Reshaping a nanobody against bacteriochlorophyll 4-vinyl reductase

The surface covered by this nanobody (VHH) is a largely helical patch on bacteriochlorophyll 4-vinyl reductase from Pseudomonadota, or possibly one domain of that protein, where hydrophobic side chains lie among arginines and lysines. All structures and binding outcomes here came from computation, and none from measurement.

Target sequence: MTANIHHGRIGPNSIIRVAEALEAAHGTAAVTELLNRAELSRYLDAMPTEMVLEGEAIALQQALRAQLGIPAARAVARDAGLRTGDYLLANRIPRSAQRLLKILPARLAARVLLKAIRGNAWTFVGTGIFDAEPKFPPMIFITNSLICRGETADEPLCDYYVGTFERLFRQLVHKKAVVTEIACHAKGDRRCVFEVHW

Starting nanobody: QVQLQESGGGLVQPGGSLRLSCAASGRIDPDYSISWFRQAPGKEREFVAVAIWPWGLEFYADSVQGRFTVSRDDAKNTVYLQMNSLKPEDTAVYYCAIGDDPDDPDDLPYWGQGTQVTVSS

Backbone model:
């Protein structure tokens, strides 16, 4: 009966790291334009420090694609994902876990990591649904992905998640790990699917 | 500098039980995690069990699932591997590895010296 007070909220990296990646690739003026387009100009004064509404992240991704066009927006989103992975490694993932994952066999490390990610998925999928199959090659499933929500495209759009998962898998599982979005709801698929291969 | 000492190994008959201990002689961050590995003569070291306590996760090699259990006693800075229903295939030197959460991000996990387990008639 009691609703989760964080339902429909996600971590602020979905805003902060997108702005960082956009500034690095296209400059400060591009960030100002982005936040204005997304009706998030309040973040020009200070970036969020707490969970944000998923609708803000949805609006930001839509505005990014409108401002840059899909290919450039995908590149910025992927870099934002890589930066999000770095933040998680530095600030959220216990170093004791990181040290032990690095000495486990890669397939076991992937299983452990995916179990931990599932336990925290609500912080980045919002009202979406996370699932995973850890057997090699691991598959990650996101139903109702907020990154591509409301979009129709000829190519996959969830590069923010690609970058995040790839950074984590490369650091904790296998340095040659590659993450590819092989199905995307924006392309008409039932859900977004990410394959991890090394 | 933390030093780990495994103990509790020995000779046991098939079907028997042993409890291995891994005691730390230095300061360990309370938010630590543990793994057990083993190595039989002429073979590569293999995974046995891992507990990532900050995540509340434990995993076991298929060959030991349901027979081995990891636990800890924080008051004693000691981690245990309870080994039940032992088989000759469990014969190996057993090593513990502890990952703690110190300020230095480049530190590797701490390893013990190993303790011999022999399962034989």
């Amino acid at each position: 009966m009691t609703a989760n007070i964080h339902h429909g909220r996600i971590g602020p990296n979905s805003i902060i790291r997108v702005a960082e990646a956009l500034e690095a690739a296209h400059g400060t003026a591009a960030v100002t334009e982005l936040l204005n387009r997304a009706e998030l100009s309040r973040y020009l004064d200070a970036m969020p420090t707490e969970m944000v509404l998923e609708g803000e992240a949805i609006a930001l991704q839509q505005a990014l694609r409108a401002q840059l066009g899909i290919p450039a927006a995908r590149a910025v989103a992927r870099d934002a994902g890589l930066r999000t992975g770095d933040y998680l490694l530095a600030n959220r993932i216990p170093r004791s876990a990181q040290r032990l994952l690095k000495i486990l066999p890669a397939r076991l490390a992937a299983r452990v990591l995916l179990k931990a990610i599932r336990g925290n998925a609500w912080t980045f999928v919002g009202t979406g649904i996370f699932d995973a199959e850890p057997k090699f090659p691991p598959m990650i499933f996101i139903t109702n992905s907020l990154i591509c929500r409301g979009e129709t495209a000829d190519e996959p759009l969830c590069d923010y998640y690609v970058g995040t998962f790839e950074r984590l898998f490369r650091q904790l599982v296998h340095k040659k790990a590659v993450v590819t979005e092989i199905a995307c709801h924006a392309k008409g698929d039932r859900r977004c699917v990410f394959e991890v291969h090394w | 500098q933390v030093q780990l000492q495994e103990s509790g190994g020995g000779l046991v008959q098939p079907g028997g039980s042993l409890r291995l201990s891994c005691a730390a002689s230095g300061r360990i961050d309370p938010d630590y995690s543990i793994s057990w590995f083993r190595q039989a003569p002429g073979k590569e070291r293999e995974f046995v069990a891992v507990a990532i306590w900050p995540w509340g996760l434990e995993f076991y090699a298929d060959s030991v699932q349901g027979r081995f259990t990891v636990s800890r006693d924080d008051a004693k800075n000691t981690v245990y591997l309870q080994m039940n229903s032992l088989k000759p295939e469990d014969t190996a030197v057993y090593y513990c590895a502890i990952g703690d959460d110190p300020d230095d991000p480049d530190d590797l996990p701490y390893w013990g010296q190993g303790t011999q387990v022999t399962v034989s008639s």

Residues are numbered sequentially along each chain, without an antibody numbering scheme. Every swap was made in the binder, and each mutant was compared with the parent, meaning the best design up to that point.

1. The first mutant combined p.Phe59Tyr in CDR2 with p.Ile98Phe and p.Pro105Ser in CDR3. Phe59 lay against target Leu108, Arg111 and Val112, while Ile98 grazed target Leu100 and Pro105 grazed target Arg95. Set against the parent, this mutant was a weaker predicted binder and was dropped. Tyr59 and Phe98 kept the old contacts, but Ser105 had no steady partner. Binder Asp100 lost its backbone hydrogen bond to target Arg99, perhaps because CDR3 shifted.

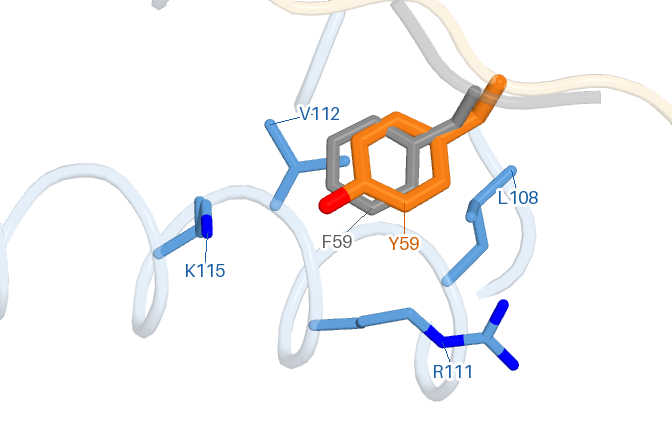
The p.Phe59Tyr swap beside target Leu108, Arg111, Val112 and Lys115, with the old side chain gray, the new one orange and target residues blue. Each close-up shows one of several predicted models, with close polar atoms joined by dashes; only those that persist from model to model count as bonds in the text.

2. Next came p.Trp55Phe and p.Phe59Pro in CDR2. Trp55 spread across target Ile93, Pro94, Ala97, Leu101, Val112 and Ala116, and Phe59 covered target Leu108, Arg111 and Val112. With both installed, the binder was predicted to be far inferior. No reliable complex emerged. A smaller ring plausibly covered less hydrophobic surface, and proline may have distorted the backbone.

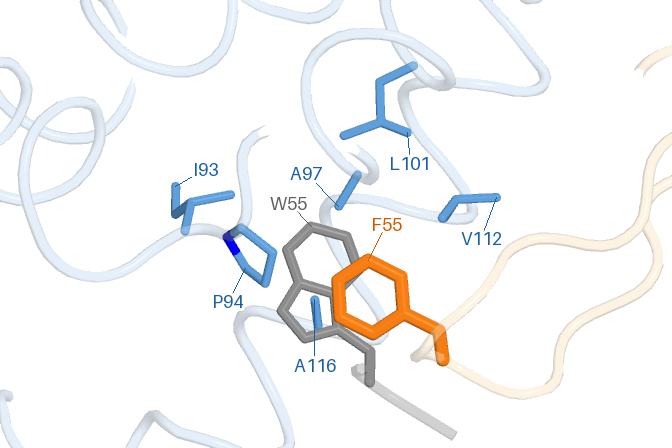
The p.Trp55Phe swap among target Ile93, Pro94, Ala97, Leu101, Val112 and Ala116.

3. This mutant paired p.Asp31Asn in CDR1 with p.Pro105Tyr in CDR3. The backbone of Asp31 hydrogen-bonded to target Ser96, and Pro105 brushed target Arg95. The binder appeared in the model to bind more tightly and became the parent. Asn31 kept the bond and Tyr105 made no lasting contact, but binder Asp101 gained a hydrogen bond to the backbone of target Arg95. The benefit may therefore have been indirect, through loop shape.

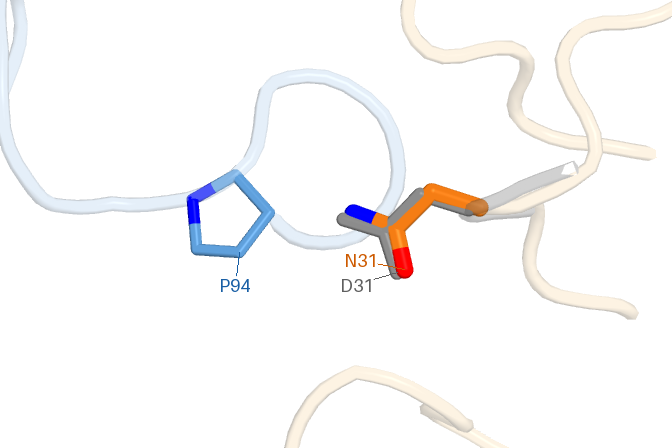
The p.Asp31Asn swap near target Pro94.

4. The swaps p.Asp101Ser and p.Asp103Glu both fell in CDR3. Asp101 hydrogen-bonded to the backbone of target Arg95 and Ser96, whereas Asp103 only skimmed target Arg99. Together they disfavored predicted binding, and the parent stayed. Both new residues merely brushed target Arg99. Binder Gly99 took over the backbone bond to that arginine from Asp100, and binder Phe59 left target Lys115. Serine was probably too short to replace the carboxylate's hydrogen bonds.

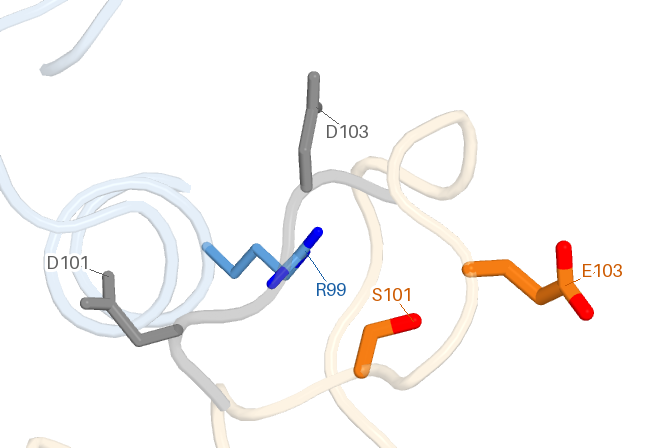
Overlay of p.Asp101Ser and p.Asp103Glu near target Arg99.

5. Here p.Trp55Tyr joined p.Pro102Glu and p.Asp103Glu. Trp55 covered its broad hydrophobic patch, while Pro102 and Asp103 lay at the fringe of target Arg99. The complex was predicted to hold about as before, so the swaps were not kept. Tyr55 retained only target Pro94, Ala97 and Ala116. However, the Glu102 backbone bonded to target Arg99, and Glu103 formed a salt bridge with target Arg95. Polar gains may have offset lost packing.

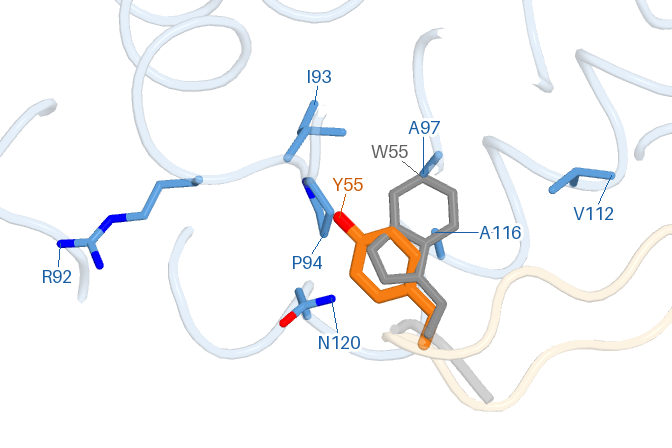
The p.Trp55Tyr swap among target Ile93, Pro94, Ala97, Val112 and Ala116.

6. The next pair was p.Pro54His in CDR2 and p.Asp101Val. Pro54 rested on target Pro94, and Asp101 bonded to the target backbone at Arg95 and Ser96. Engineered into the parent, they greatly loosened predicted binding. His54 still met target Pro94, but Val101, whose side chain cannot hydrogen-bond, lay against target Arg99. Binder Ser33 and Asp100 lost hydrogen bonds and Ile52 lost packing, although Gly99 gained a backbone bond. Removing the carboxylate may again have unsettled the interface.

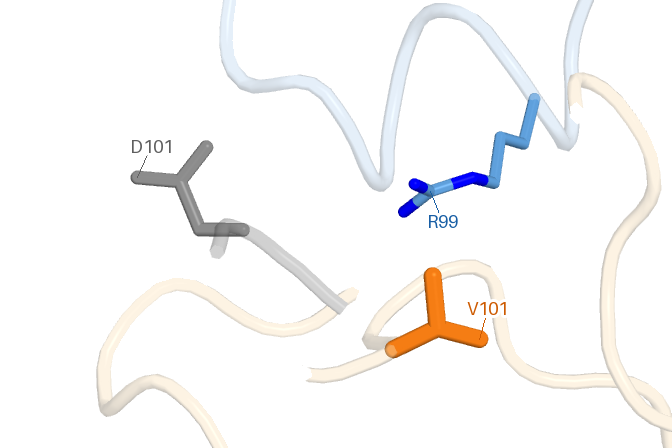
Overlay of p.Asp101Val near target Arg99.

7. This mutant carried p.Ser33Phe in CDR1 and p.Pro54Leu. Ser33 hydrogen-bonded to target Ser96 and touched target Leu100, while Pro54 sat on target Pro94. Compared with the parent, it was a much weaker predicted binder. It could not be placed confidently on the target. Phenylalanine may have crowded a serine-sized space, or CDR2 may have needed its rigid proline.

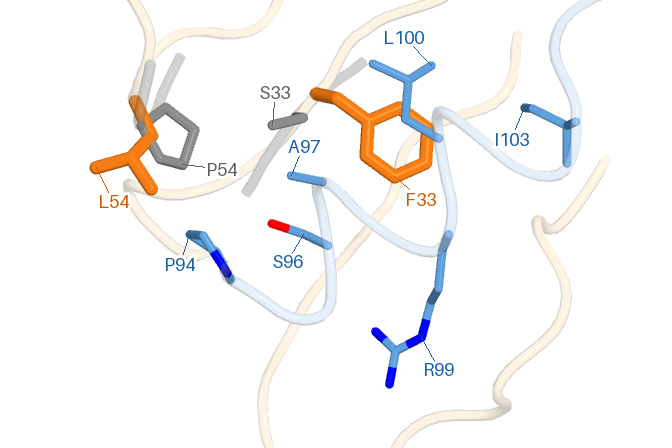
The p.Ser33Phe and p.Pro54Leu swaps near target Pro94, Ser96, Ala97 and Leu100.

8. At the end of CDR3 came p.Leu108Phe and p.Pro109Arg. Binder Leu108 scarcely reached target Arg99, and Pro109 leaned on target Ile103. With these installed, the binder proved far inferior in the prediction. Its position on the target was uncertain. Arginine plausibly suited neither the hydrophobic isoleucine nor the nearby positive charges, though the phenylalanine could have contributed.

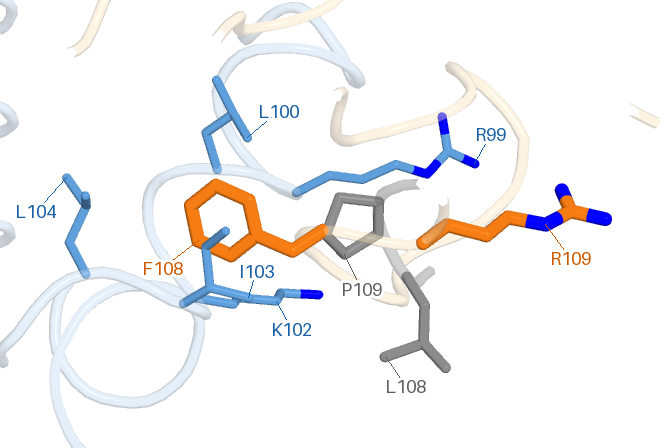
Overlay of p.Leu108Phe and p.Pro109Arg near target Arg99, Lys102 and Ile103.

9. The swaps p.Tyr32Trp and p.Pro54Gly altered CDR1 and CDR2. Tyr32 grazed target Ser96, and Pro54 contacted target Pro94. The modelled binder appeared to bind much less tightly. No dependable arrangement was found. Replacing Pro54 had now accompanied a large loss three times, suggesting that it shaped the turn beside Trp55, but it was never changed alone.

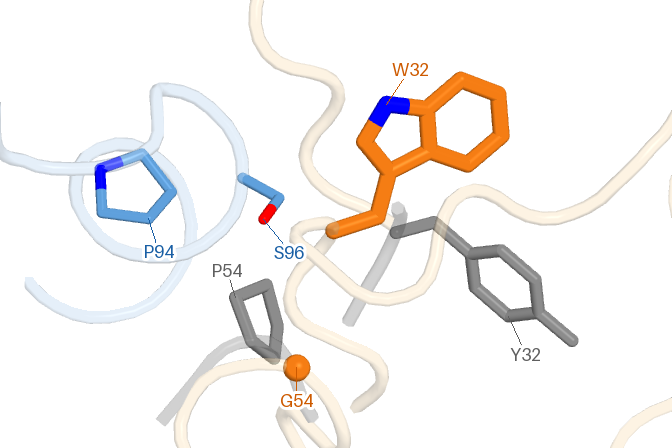
Overlay of p.Pro54Gly and p.Tyr32Trp near target Pro94 and Ser96.

10. In CDR3, p.Gly99Ala accompanied p.Pro102Asp. Gly99 lightly touched target Ser96, Arg99 and Leu100, and Pro102 skimmed target Arg99. The pair favored predicted binding and was carried forward. Ala99 now nestled against those same residues, and the Asp102 backbone bonded to target Arg99. The methyl group probably filled a small gap, while removing proline freed a backbone amide and the aspartate suited the basic surroundings.

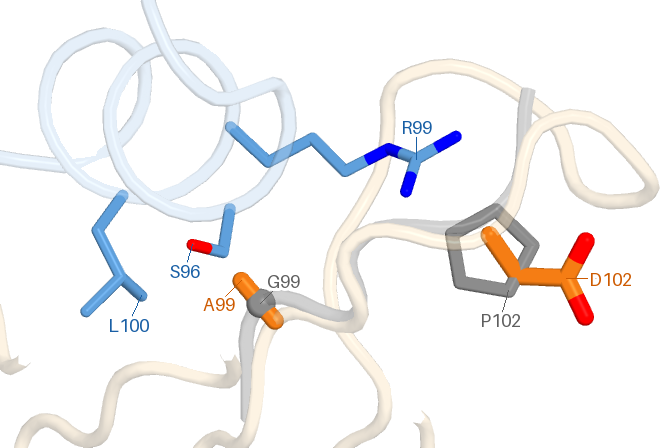
The p.Gly99Ala and p.Pro102Asp swaps beside target Ser96, Arg99 and Leu100.

11. This mutant combined p.Asn31Arg, p.Ser33Asn and p.Phe59Val. Asn31 and Ser33 both bonded to target Ser96, and Phe59 covered target Leu108, Arg111, Val112 and Lys115. Owing to these swaps, the complex was predicted to weaken sharply. No trustworthy structure resulted. Added positive charge, crowding at position 33 or the missing aromatic ring could each have been responsible.

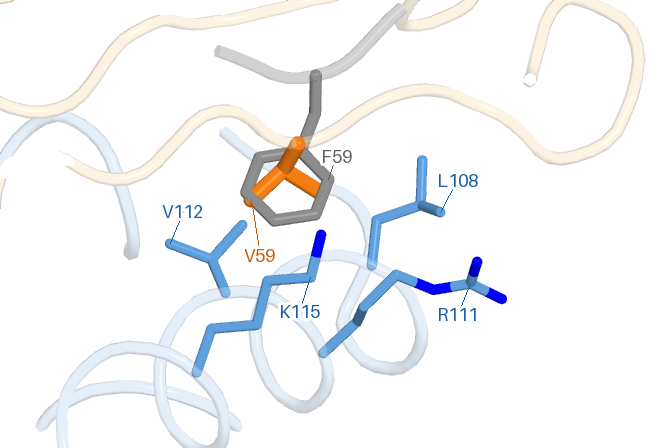
The p.Phe59Val swap beside target Leu108, Arg111, Val112 and Lys115.

12. Each CDR received a swap: p.Ile34Gly, p.Leu57Phe and p.Asp106Ser. Ile34 brushed target Leu100, Leu57 lay on target Lys115 and Ala116, and the Asp106 backbone bonded to target Arg99. Introduced into the parent, they tightened predicted binding and were all kept. The new residues preserved those contacts. Binder Asp100 gained a salt bridge with target Arg99, while binder Ser33 left target Ser96 and Ser35 left target Leu100. The new charge pairing may have outweighed those losses.

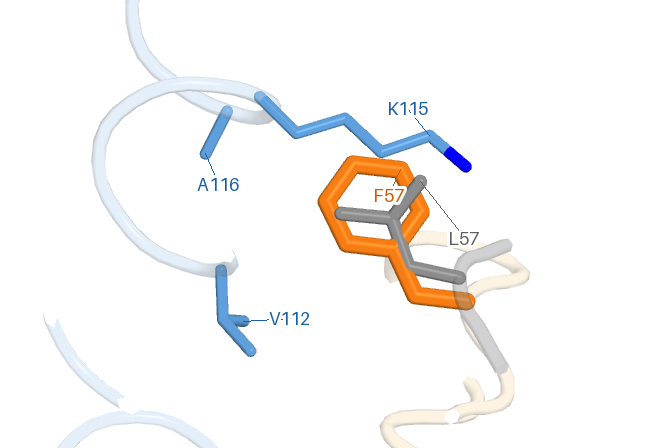
The p.Leu57Phe swap beside target Val112, Lys115 and Ala116.

13. Next were p.Phe59Val and p.Asp103Val. Phe59 covered target Leu108, Arg111 and Val112, and Asp103 by now formed a salt bridge with target Arg95. Against the parent, this mutant was a weaker predicted binder. Val59 reached only target Val112, and Val103 touched target Arg95 without pairing charges. Extra packing by binder Ile52, Phe57 and Pro109 apparently could not repay the missing ring and salt bridge.

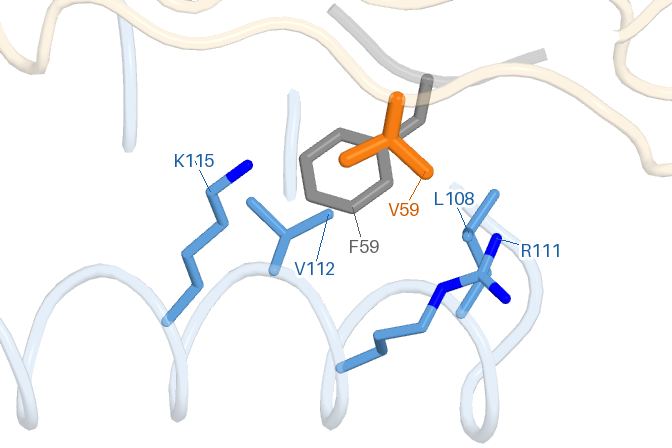
The p.Phe59Val swap near target Leu108, Arg111, Val112 and Lys115.

14. This mutant carried p.Asn31Tyr, p.Gly34Pro and p.Ala99Glu. The Asn31 backbone bonded to target Ser96, Gly34 grazed target Leu100, and Ala99 fitted against target Ser96, Arg99 and Leu100. With all three installed, the binder was expected to be far inferior. The model gave no convincing complex. Glutamate may have been too large for alanine's niche despite its complementary charge, or proline may have disrupted the strand.

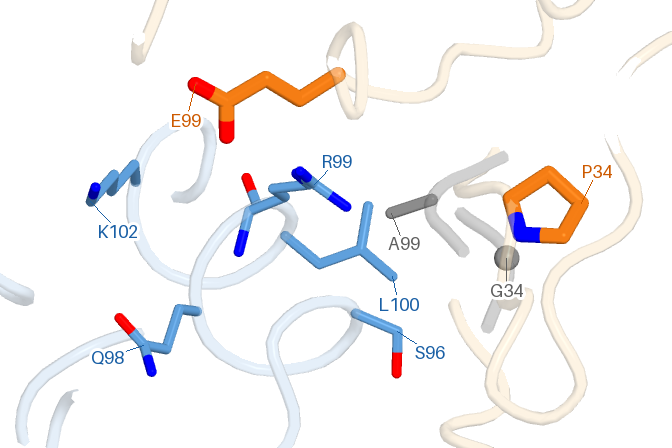
Overlay of p.Ala99Glu and p.Gly34Pro near target Ser96, Arg99 and Leu100.

15. The CDR3 swaps here were p.Asp103Glu and p.Leu108Arg. Asp103 paired with target Arg95, and binder Leu108 skimmed target Arg99. The binder appeared in the model to bind about as tightly, and the parent stayed. Glu103 touched target Arg95 without a salt bridge, and binder Arg108 remained peripheral. That bridge thus seemed dispensable, hinting that losing Phe59 mattered more in mutant 13.

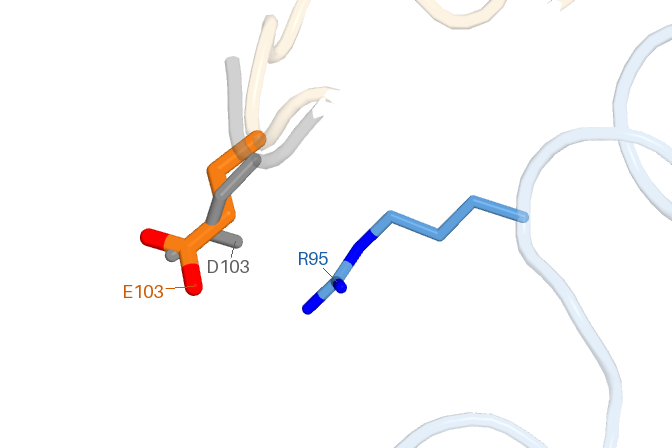
The p.Asp103Glu swap beside target Arg95.

16. This mutant brought together p.Gly34Arg, p.Phe59Lys and p.Ala99Gly. Gly34 brushed target Leu100, Phe59 lay over target Leu108, Arg111 and Val112, and Ala99 met target Ser96, Arg99 and Leu100. The swaps strongly disfavored predicted binding. No binding mode was well supported. They removed packing groups and added positive charge against a basic surface, either of which could explain the loss.

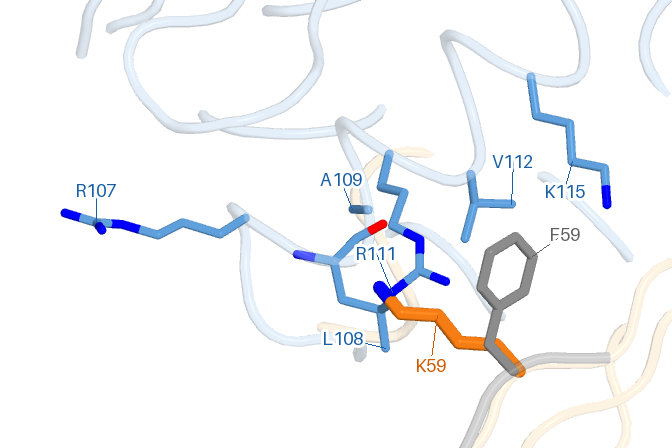
Overlay of p.Phe59Lys near target Leu108, Arg111, Val112 and Lys115.

17. The swaps p.Phe57Leu and p.Asp101Glu were made together. Phe57 rested on target Lys115 and Ala116, while Asp101 touched target Pro94 and bonded to the backbone of target Arg95 and Ser96. The complex was predicted to stay about as strong, and neither swap was adopted. Both residues kept their contacts, and Glu101 added a hydrogen bond to target Ser96. Binder Ser33 and Ser35 regained contacts, and Pro109 reached target Arg99. Unlike serine or valine, glutamate preserved the carboxylate, which probably explained its tolerance.

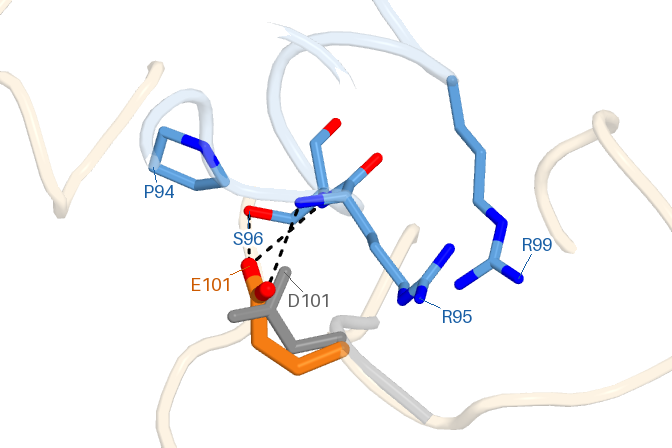
The p.Asp101Glu swap beside target Pro94, Arg95, Ser96 and Arg99.

The best design overall was mutant 12, with a confidently modelled interface and predicted binding far better than the start. It carried p.Asp31Asn, p.Ile34Gly, p.Leu57Phe, p.Gly99Ala, p.Pro102Asp, p.Pro105Tyr and p.Asp106Ser.

Final sequence: QVQLQESGGGLVQPGGSLRLSCAASGRIDPNYSGSWFRQAPGKEREFVAVAIWPWGFEFYADSVQGRFTVSRDDAKNTVYLQMNSLKPEDTAVYYCAIADDDDDYSDLPYWGQGTQVTVSS

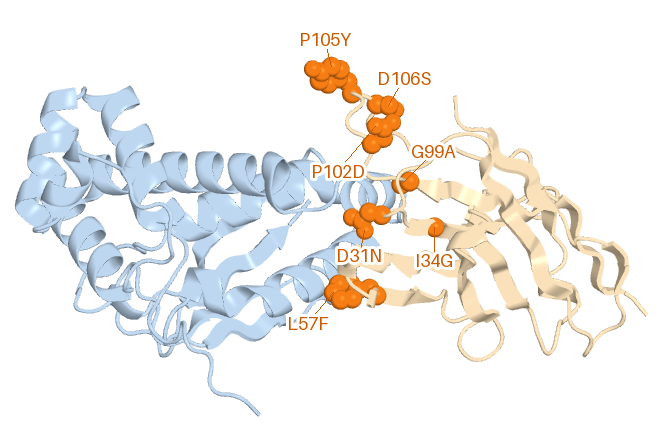
The final complex, with the target pale blue, the binder pale orange and side chains that differ from the start as orange spheres.

Since swaps always came in groups, preferences at single positions remained inferences. The predictions favored hydrophobic cover from CDR2: Trp55 over the target patch around Ala97, Leu101 and Val112, Phe59 over target Leu108 and Arg111, phenylalanine or leucine at 57, and Pro54 against target Pro94. Binder Phe37, Phe47, Val50 and Trp111, never varied, joined Pro109 in covering target Ile103 and Leu104.

They also favored an acidic CDR3 facing target Arg95, Arg99 and Lys102, with aspartate or glutamate at binder position 101 to hydrogen-bond to the target backbone, and small residues at binder positions 33 and 99. They argued against replacing Pro54 or Phe59, removing the carboxylate at 101, crowding the small positions, and placing positive charge in close contact with this basic surface.